The target is a methylated-DNA--[protein]-cysteine S-methyltransferase from unclassified Candidatus Aminicenantes, possibly just one domain of it. Enzymes of this family repair alkylated DNA.

Target sequence: MARPRLIFTTISFSQGLLLLIKSGSLIKEIKYLASEKDLFSYLAQLEQKYSPKPIRDEISFKEEKDLFHRYFKGQPVNFNHLPLDFSQGTLFQVKVWQEAQNIPYGRTVTYKELAQRINHSGYRSIGQALGQNPFLIVVPCHRVLSSNGRLGGFSAGLSLKKYLLALEGVRL

Starting design, a helical minibinder of 83 residues: QYELYLYEQYYQYLLQQRQRTRRRLREAEDELEEEEAPARRHGRSANSAVVQQYIRQLRRKEAELEELIQQVRRVLRRLRRQQ

Here is the predicted structure of the unmutated complex.
Amino acid sequence: MARPRLIFTTISFSQGLLLLIKSGSLIKEIKYLASEKDLFSYLAQLEQKYSPKPIRDEISFKEEKDLFHRYFKGQPVNFNHLPLDFSQGTLFQVKVWQEAQNIPYGRTVTYKELAQRINHSGYRSIGQALGQNPFLIVVPCHRVLSSNGRLGGFSAGLSLKKYLLALEGVRL
Amino acid sequence: QYELYLYEQYYQYLLQQRQRTRRRLREAEDELEEEEAPARRHGRSANSAVVQQYIRQLRRKEAELEELIQQVRRVLRRLRRQQ
């Protein structure tokens, strides 16, 4: 059975670009990039790790673009029906990412609460798994806060985390 | 010459990906077996469904990698004969 070639698109919003990469219907990555220059740099890195270079395809992302456009307008959006490729993560990472998907729009949990939900005792490993999240926004790691409601970490930068939380109506 | 080098690098990359996929598949299968152990009266859980879906994705990825590996082997055999 032949693997579908990787395709990609970008979605512009006030803070930069989201890069979306798919194989067939299966989303491989959703990544924040600050600029088009960063896009070309990142795509070049992917080419060196070979599978065939992703091709830009604006037609095959219509649903994702509609969902993200509504999200960036501040509308509640549920992304959980989008098919994600979890095979690139470890089982522990996938448990963390899928449990994060249970955090509703406009709500937050702490790292401790997330650890408890998956019956895990280590909070550092939760943070590390969330930092490796390949599906920005769709796996809503920005909704996970440190104790007392402080931001904690975020792989795409705390400025973006603050923006996403504010967009969802979360007051810190 | 340079083409052969690039395909050899890609081949090694694919073998590494297959190894990682097989390791992750084994770990997930062990996890599923523990969650469905007969000692538990009702061995199914939401966690079991998560693990089963992950296993299906890993098996699909392994099959795709095997196809790619075979394709690259054929190319390498051709390029090596041209040397």
């Amino acid at each position: 059975m032949a693997r579908p070639r990787l395709i990609f698109t970008t979605i512009s919003f006030s803070q930069g670009l989201l890069l979306l990469i798919k194989s067939g219907s299966l989303i491989k990555e959703i990544k924040y990039l600050a600029s088009e220059k960063d896009l070309f740099s990142y795509l070049a890195q992917l080419e060196q790790k070979y599978s065939p270079k992703p091709i830009r395809d604006e037609i095959s992302f219509k649903e994702e673009k509609d969902l993200f456009h509504r999200y960036f307008k501040g509308q509640p959006v549920n992304f959980n029906h989008l098919p994600l490729d979890f095979s690139q993560g470890t089982l522990f990472q996938v448990k963390v990412w899928q449990e994060a998907q249970n955090i509703p729009y406009g709500r937050t949990v702490t790292y401790k609460e997330l650890a408890q939900r998956i019956n895990h005792s280590g909070y550092r490993s939760i943070g590390q798994a969330l930092g490796q999240n390949p599906f920005l926004i769709v796996v809503p790691c920005h909704r996970v806060l440190s104790s007392n409601g402080r931001l904690g970490g975020f792989s795409a930068g705390l400025s973006l985390k603050k923006y996403l939380l504010a967009l969802e109506g979360v007051r810190l | 010459q340079y083409e052969l080098y690039l395909y050899e690098q890609y081949y090694q990359y694919l073998l590494q990906q297959r190894q990682r996929t097989r390791r992750r598949l084994r770990e997930a299968e062990d996890e599923l077996e523990e969650e469905e152990a007969p000692a538990r009266r009702h061995g199914r859980s939401a966690n079991s469904a998560v693990v089963q879906q992950y296993i299906r994705q890993l098996r699909r990825k392994e099959a795709e990698l095997e196809e790619l590996i075979q394709q690259v082997r054929r190319v390498l055999r051709r390029l090596r004969r041209q040397q």

The site includes the target's loop from L84 to T90, the following helix with L91, V94, K95 and Q98, and a patch formed by R3 and E47 to S51. Every structure and binding effect here comes from a model, with nothing tested at the bench. Each variant is compared with the working design, the best so far, and mutation positions always refer to the binder.

What happens with K to M at position 61 and E to K at position 67, both in the second helix? Computed binding goes down. K61 rested against the target's S87, and E67 grazed its M1. The variant has no reliable pose, so neither new side chain can be assessed.

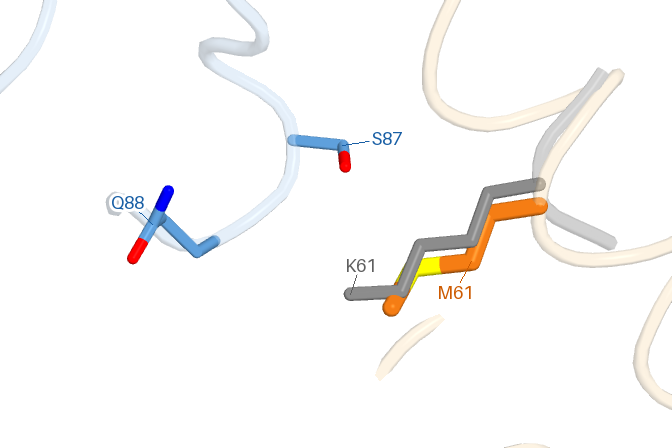
K to M at position 61 near the target's S87 and Q88, with the old side chain gray, the new one orange and target residues blue. In every panel, a dashed line is a polar contact in that particular model; the description keeps to bonds found in a majority of the models.

How about Q to N at position 57 with E to W at position 64? The pair is predicted to weaken binding greatly, and the model cannot place it with confidence. Q57 hydrogen-bonded to the target backbone at L84, F86 and S87, while E64 had no steady partner. Asparagine is one carbon shorter and may not reach, though the bulky tryptophan could also be responsible.

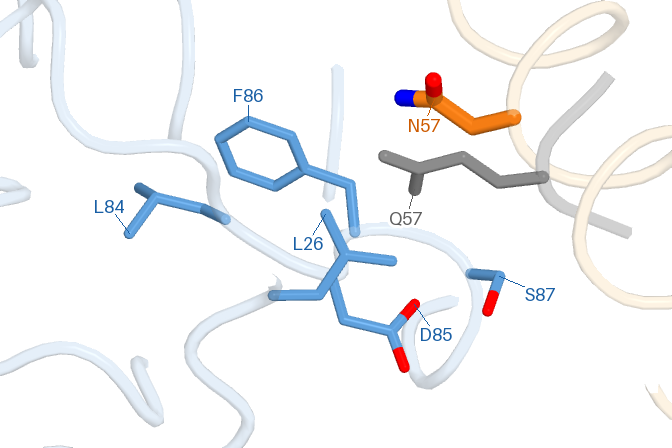
Q to N at position 57, with the target's L26 and L84 to S87.

What about Y to E at position 13 and Q to Y at position 57? Computed binding drops sharply, with no dependable pose. Y13, in the first helix, lay against the target's K49 and Y50. Glutamate gives up that ring, and tyrosine at 57 lacks the amide that bonded to the loop. Either loss could matter.

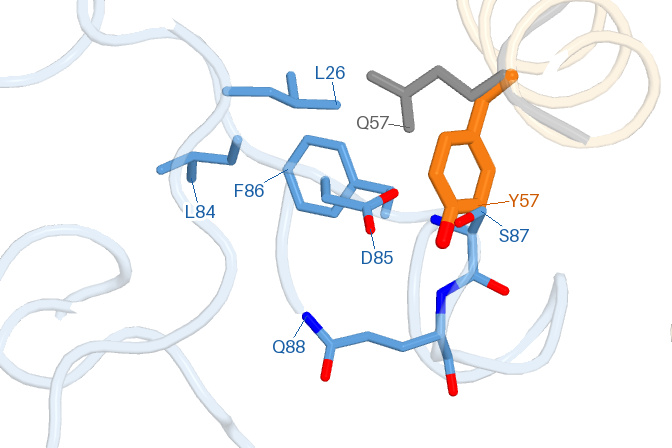
Q to Y at position 57, overlaid on the earlier pose, with the target's L26 and L84 to Q88.

Now take A to K at position 28, E to R at 31, V to T at 50 and K to F at 61: how do they fare? They are expected to reduce affinity greatly, and placement is uncertain. A28 brushed the target's L91, V50 met Q98, and K61 met S87. E31 lay on L91 and formed a salt bridge with K95, so reversing its charge is a plausible cause, though it is not tested alone.

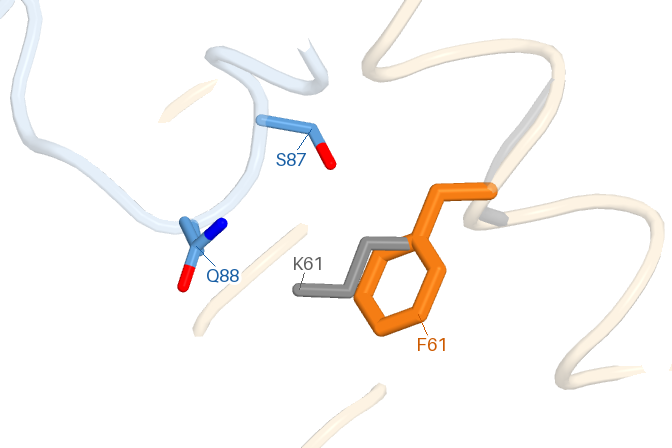
K to F at position 61, overlaid on the earlier pose, beside the target's S87 and Q88.

What follows from Y to F at position 13, R to N at 24 and L to S at 68? The trio is predicted to strengthen binding and becomes the working design. The contacts do not explain why. F13 only skims the target's K49 and Y50, N24 trades a hydrogen bond to Q88's backbone for light contact with G89 and T90, and S68 loses leucine's contact with R3. The binder's Q57 gains contact with D85 but drops its bond to S87.

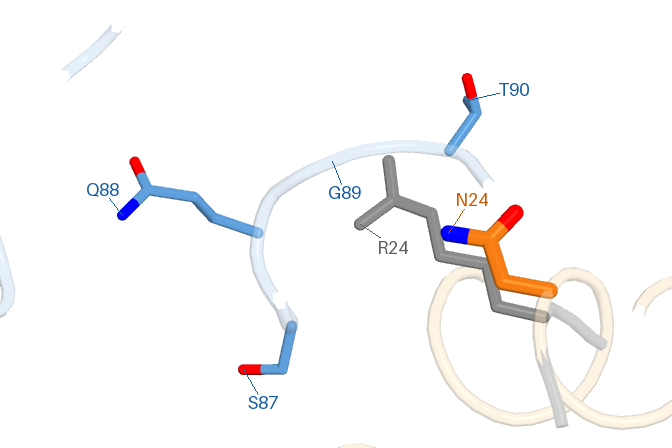
R to N at position 24, with the target's S87 to T90.

And Y to K at position 10 with E to D at position 64? Computed binding goes up, and both mutations are kept. Y10 grazed the target's K49, Y50 and S51, whereas K10 grazes E47, Q48 and S51. Position 64, by now resting against the target's R3, stays there. Lysine near an acidic residue may help, but these modest shifts establish no cause.

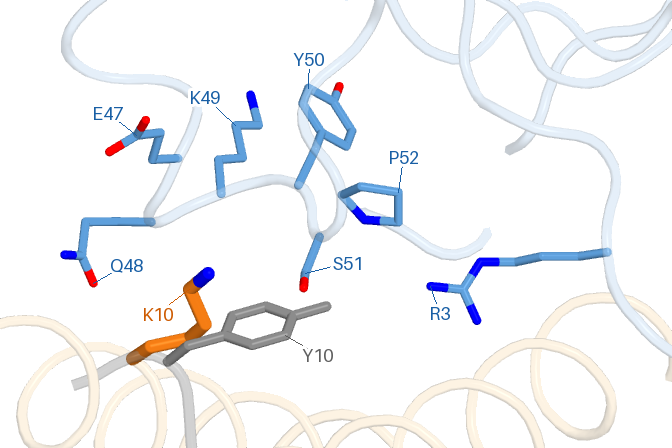
Y to K at position 10, with the target's R3 and E47 to P52.

Where do F to I at position 13 and E to K at position 31 lead? They are predicted to weaken binding severely, leaving no trustworthy pose. Isoleucine removes the ring that had settled against the target's Q48 and K49. Lysine replaces K95's salt-bridge partner with a like charge, echoing the earlier arginine at 31, although neither reversal is isolated.

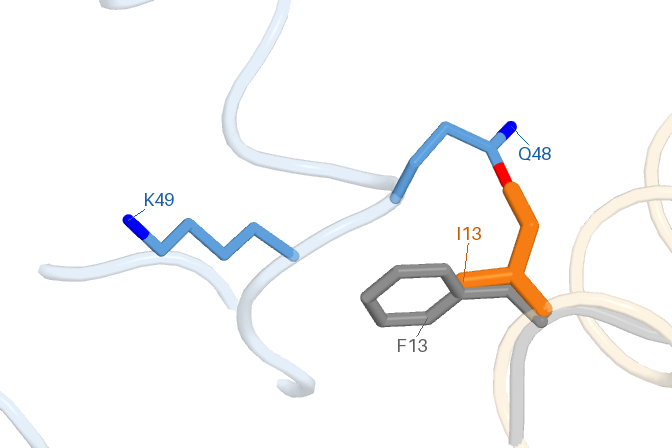
F to I at position 13, overlaid on the earlier pose, near the target's Q48 and K49.

What do K to I at position 61 and D to N at position 64 do? They are expected to reduce affinity. I61 still touches the target's S87 but cannot make lysine's hydrogen bond to its backbone. N64 still touches R3, without a complementary charge. Both losses could contribute. Elsewhere, the binder's R20 picks up the target's Q88, and Q57 loses D85.

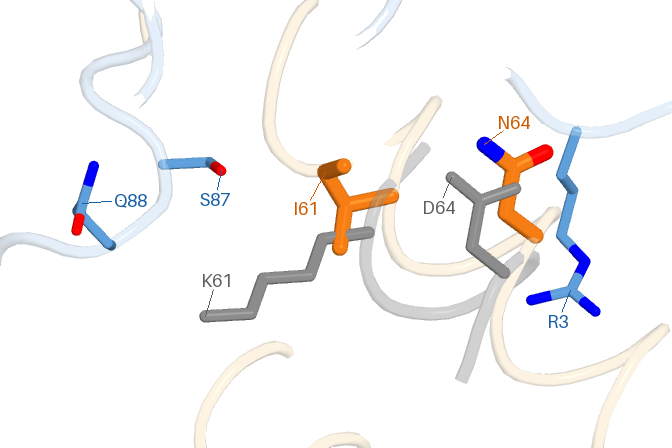
D to N at position 64 and K to I at position 61, with the target's R3, S87 and Q88.

How does the design respond to K to Q at position 10, E to N at 31, Y to V at 54 and D to Y at 64? Computed binding falls steeply, and no convincing pose emerges. Y54 nestled among the target's F86, G89, T90, L91 and V94 and hydrogen-bonded to the backbone of G89 and L91. Valine is too small to do the same, a likely factor. The other mutations also remove charges facing the target's E47, K95 and R3.

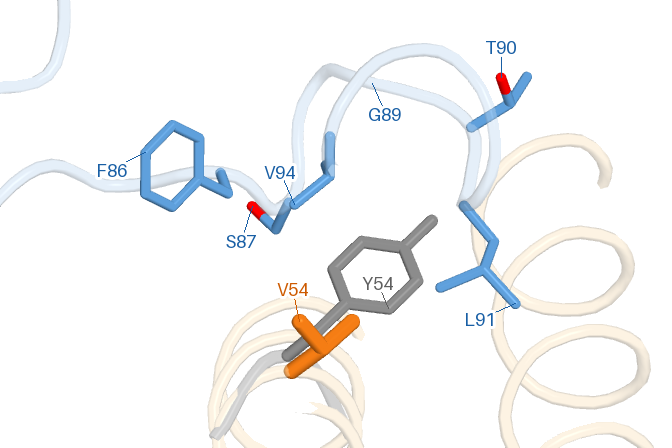
Y to V at position 54, overlaid on the earlier pose, with the target's F86, S87, G89, T90, L91 and V94.

What comes of V to L at position 50 and V to I at position 51? The pair is expected to enhance affinity and joins the working design. L50 keeps valine's contact with the target's Q98, while I51 sits firmly against L91, which V51 was only brushing. The extra carbon on each probably fills space along the target's helix.

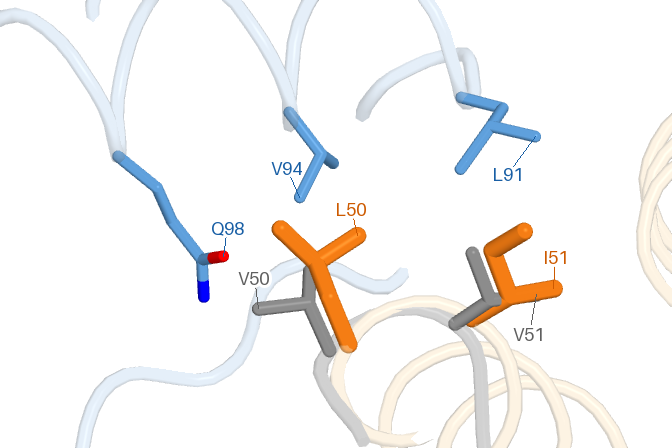
V to L at position 50 and V to I at position 51, with the target's L91, V94 and Q98.

What about Q to R at position 52 and Q to E at position 71? Computed binding is essentially unchanged, and the working design stays. Neither position has a lasting target contact before or after, though the binder's L50 now also meets the target's K95.

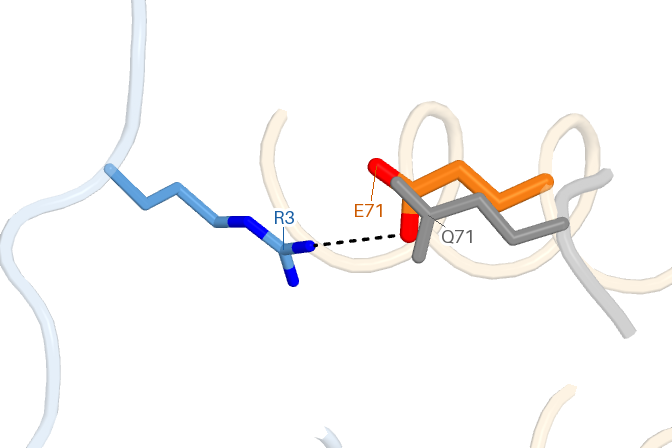
Q to E at position 71, with the target's R3.

And Q to F at position 9 with Q to N at position 12? Predicted affinity holds about level, so neither is kept. These first-helix positions make no steady contact in either form, leaving the new ring with no target surface to cover.

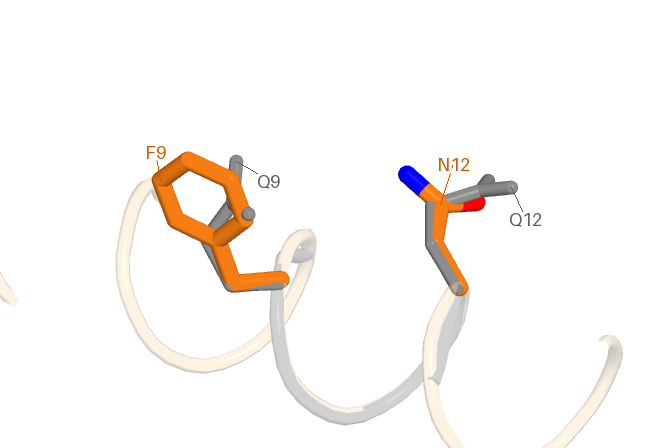
Q to F at position 9 and Q to N at position 12, with no target residue near enough to draw.

What is the effect of K to L at position 10, Y to E at 54, D to H at 64 and S to R at 68? The set is predicted to weaken binding greatly, and its pose is unresolved. K10 only skimmed the target's S51, but D64 and S68 both hydrogen-bonded to R3, which an arginine might repel. Glutamate at 54 swaps a well-packed ring for a charge beside hydrophobic residues. Any of these could be costly.

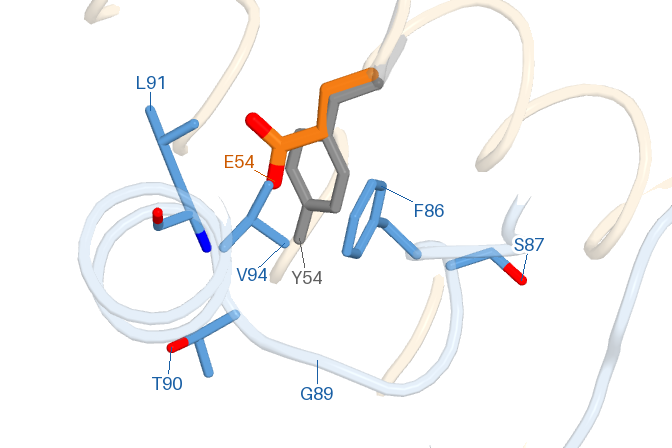
Y to E at position 54, overlaid on the earlier pose, with the target's F86, S87, G89, T90, L91 and V94.

How do N to L at position 47, R to Q at 60, K to R at 61 and Q to E at 71 work out? Computed binding goes up, and all four are carried forward. Where N47 had no steady partner, L47 lies against the target's K95, plausibly along its hydrocarbon stem. R61 keeps the S87 contact, Q60 gives up a faint touch on P4, and E71 stays unengaged. The binder's K10 and S68 also gain hydrogen bonds to the target backbone at E47 and S51, respectively. No single mutation can be credited.

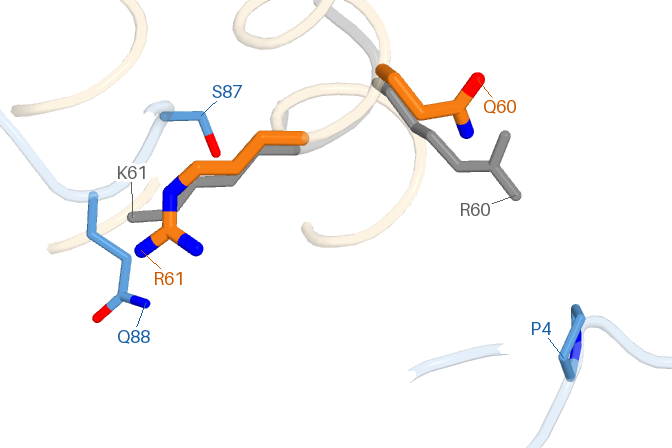
K to R at position 61 and R to Q at position 60, with the target's P4, S87 and Q88.

What happens with L to R at position 47, L to I at 50 and I to L at 51? They are expected to reduce affinity. R47 puts a positive charge close to the target's K95, while I50 and L51 only graze Q98 and L91, suggesting that branching matters as well as size. The binder's Y54 also loses packing against G89 and T90. New contacts from K10 to the target's Q48 and from N24 to T90 apparently do not compensate.

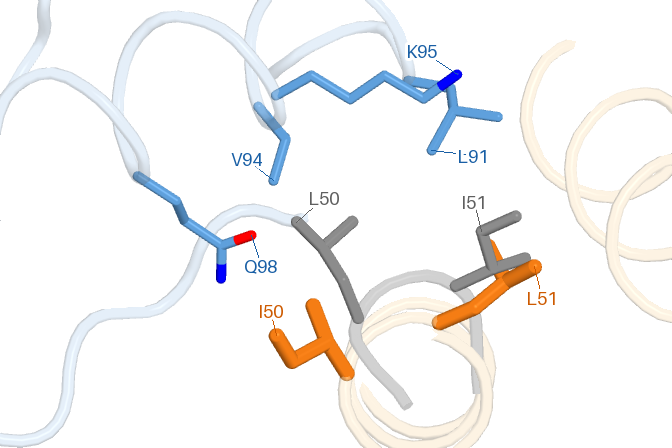
L to I at position 50 and I to L at position 51, with the target's L91, V94, K95 and Q98.

The best design overall is therefore the one that introduced L47 and R61. It has a confidently modelled interface and is predicted to bind far more strongly than the start.

Final sequence: QYELYLYEQKYQFLLQQRQRTRRNLREAEDELEEEEAPARRHGRSALSALIQQYIRQLRQREADLEESIQEVRRVLRRLRRQQ

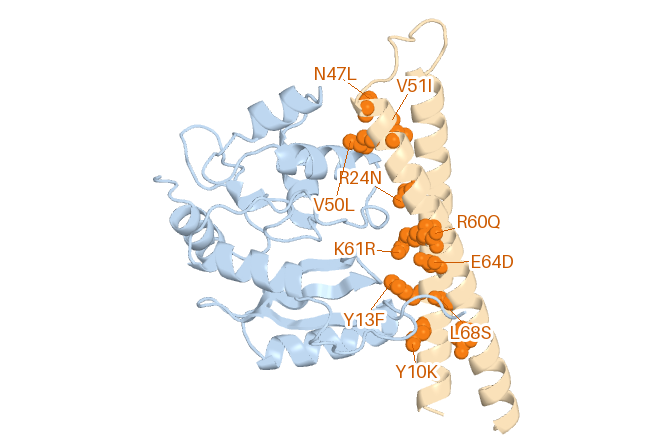
The whole final complex, with the target pale blue, the binder pale orange and side chains that differ from the start as orange spheres.

What does this target want from a binder? Mutations came in groups, so individual preferences are inferences. At the center, the predictions favor Y54 and Q57, a ring and an amide that hydrogen-bond to the target backbone from L84 to L91. Along the target's helix they favor hydrophobic L47, L50 and I51, with acidic E31 pairing with K95.

Around that core, the favored design has aromatic F13 against the target's Q48 and K49, K10 reaching E47, R20 bonding to Q88, and L58 and a long, basic residue at 61 beside S87. Acidic or small polar side chains at 64, 67 and 68 suit the area around the target's R3. The predictions argue against positive charges near the target's K95 or R3, hydrophobic residues at 61, and replacing Y54 or Q57.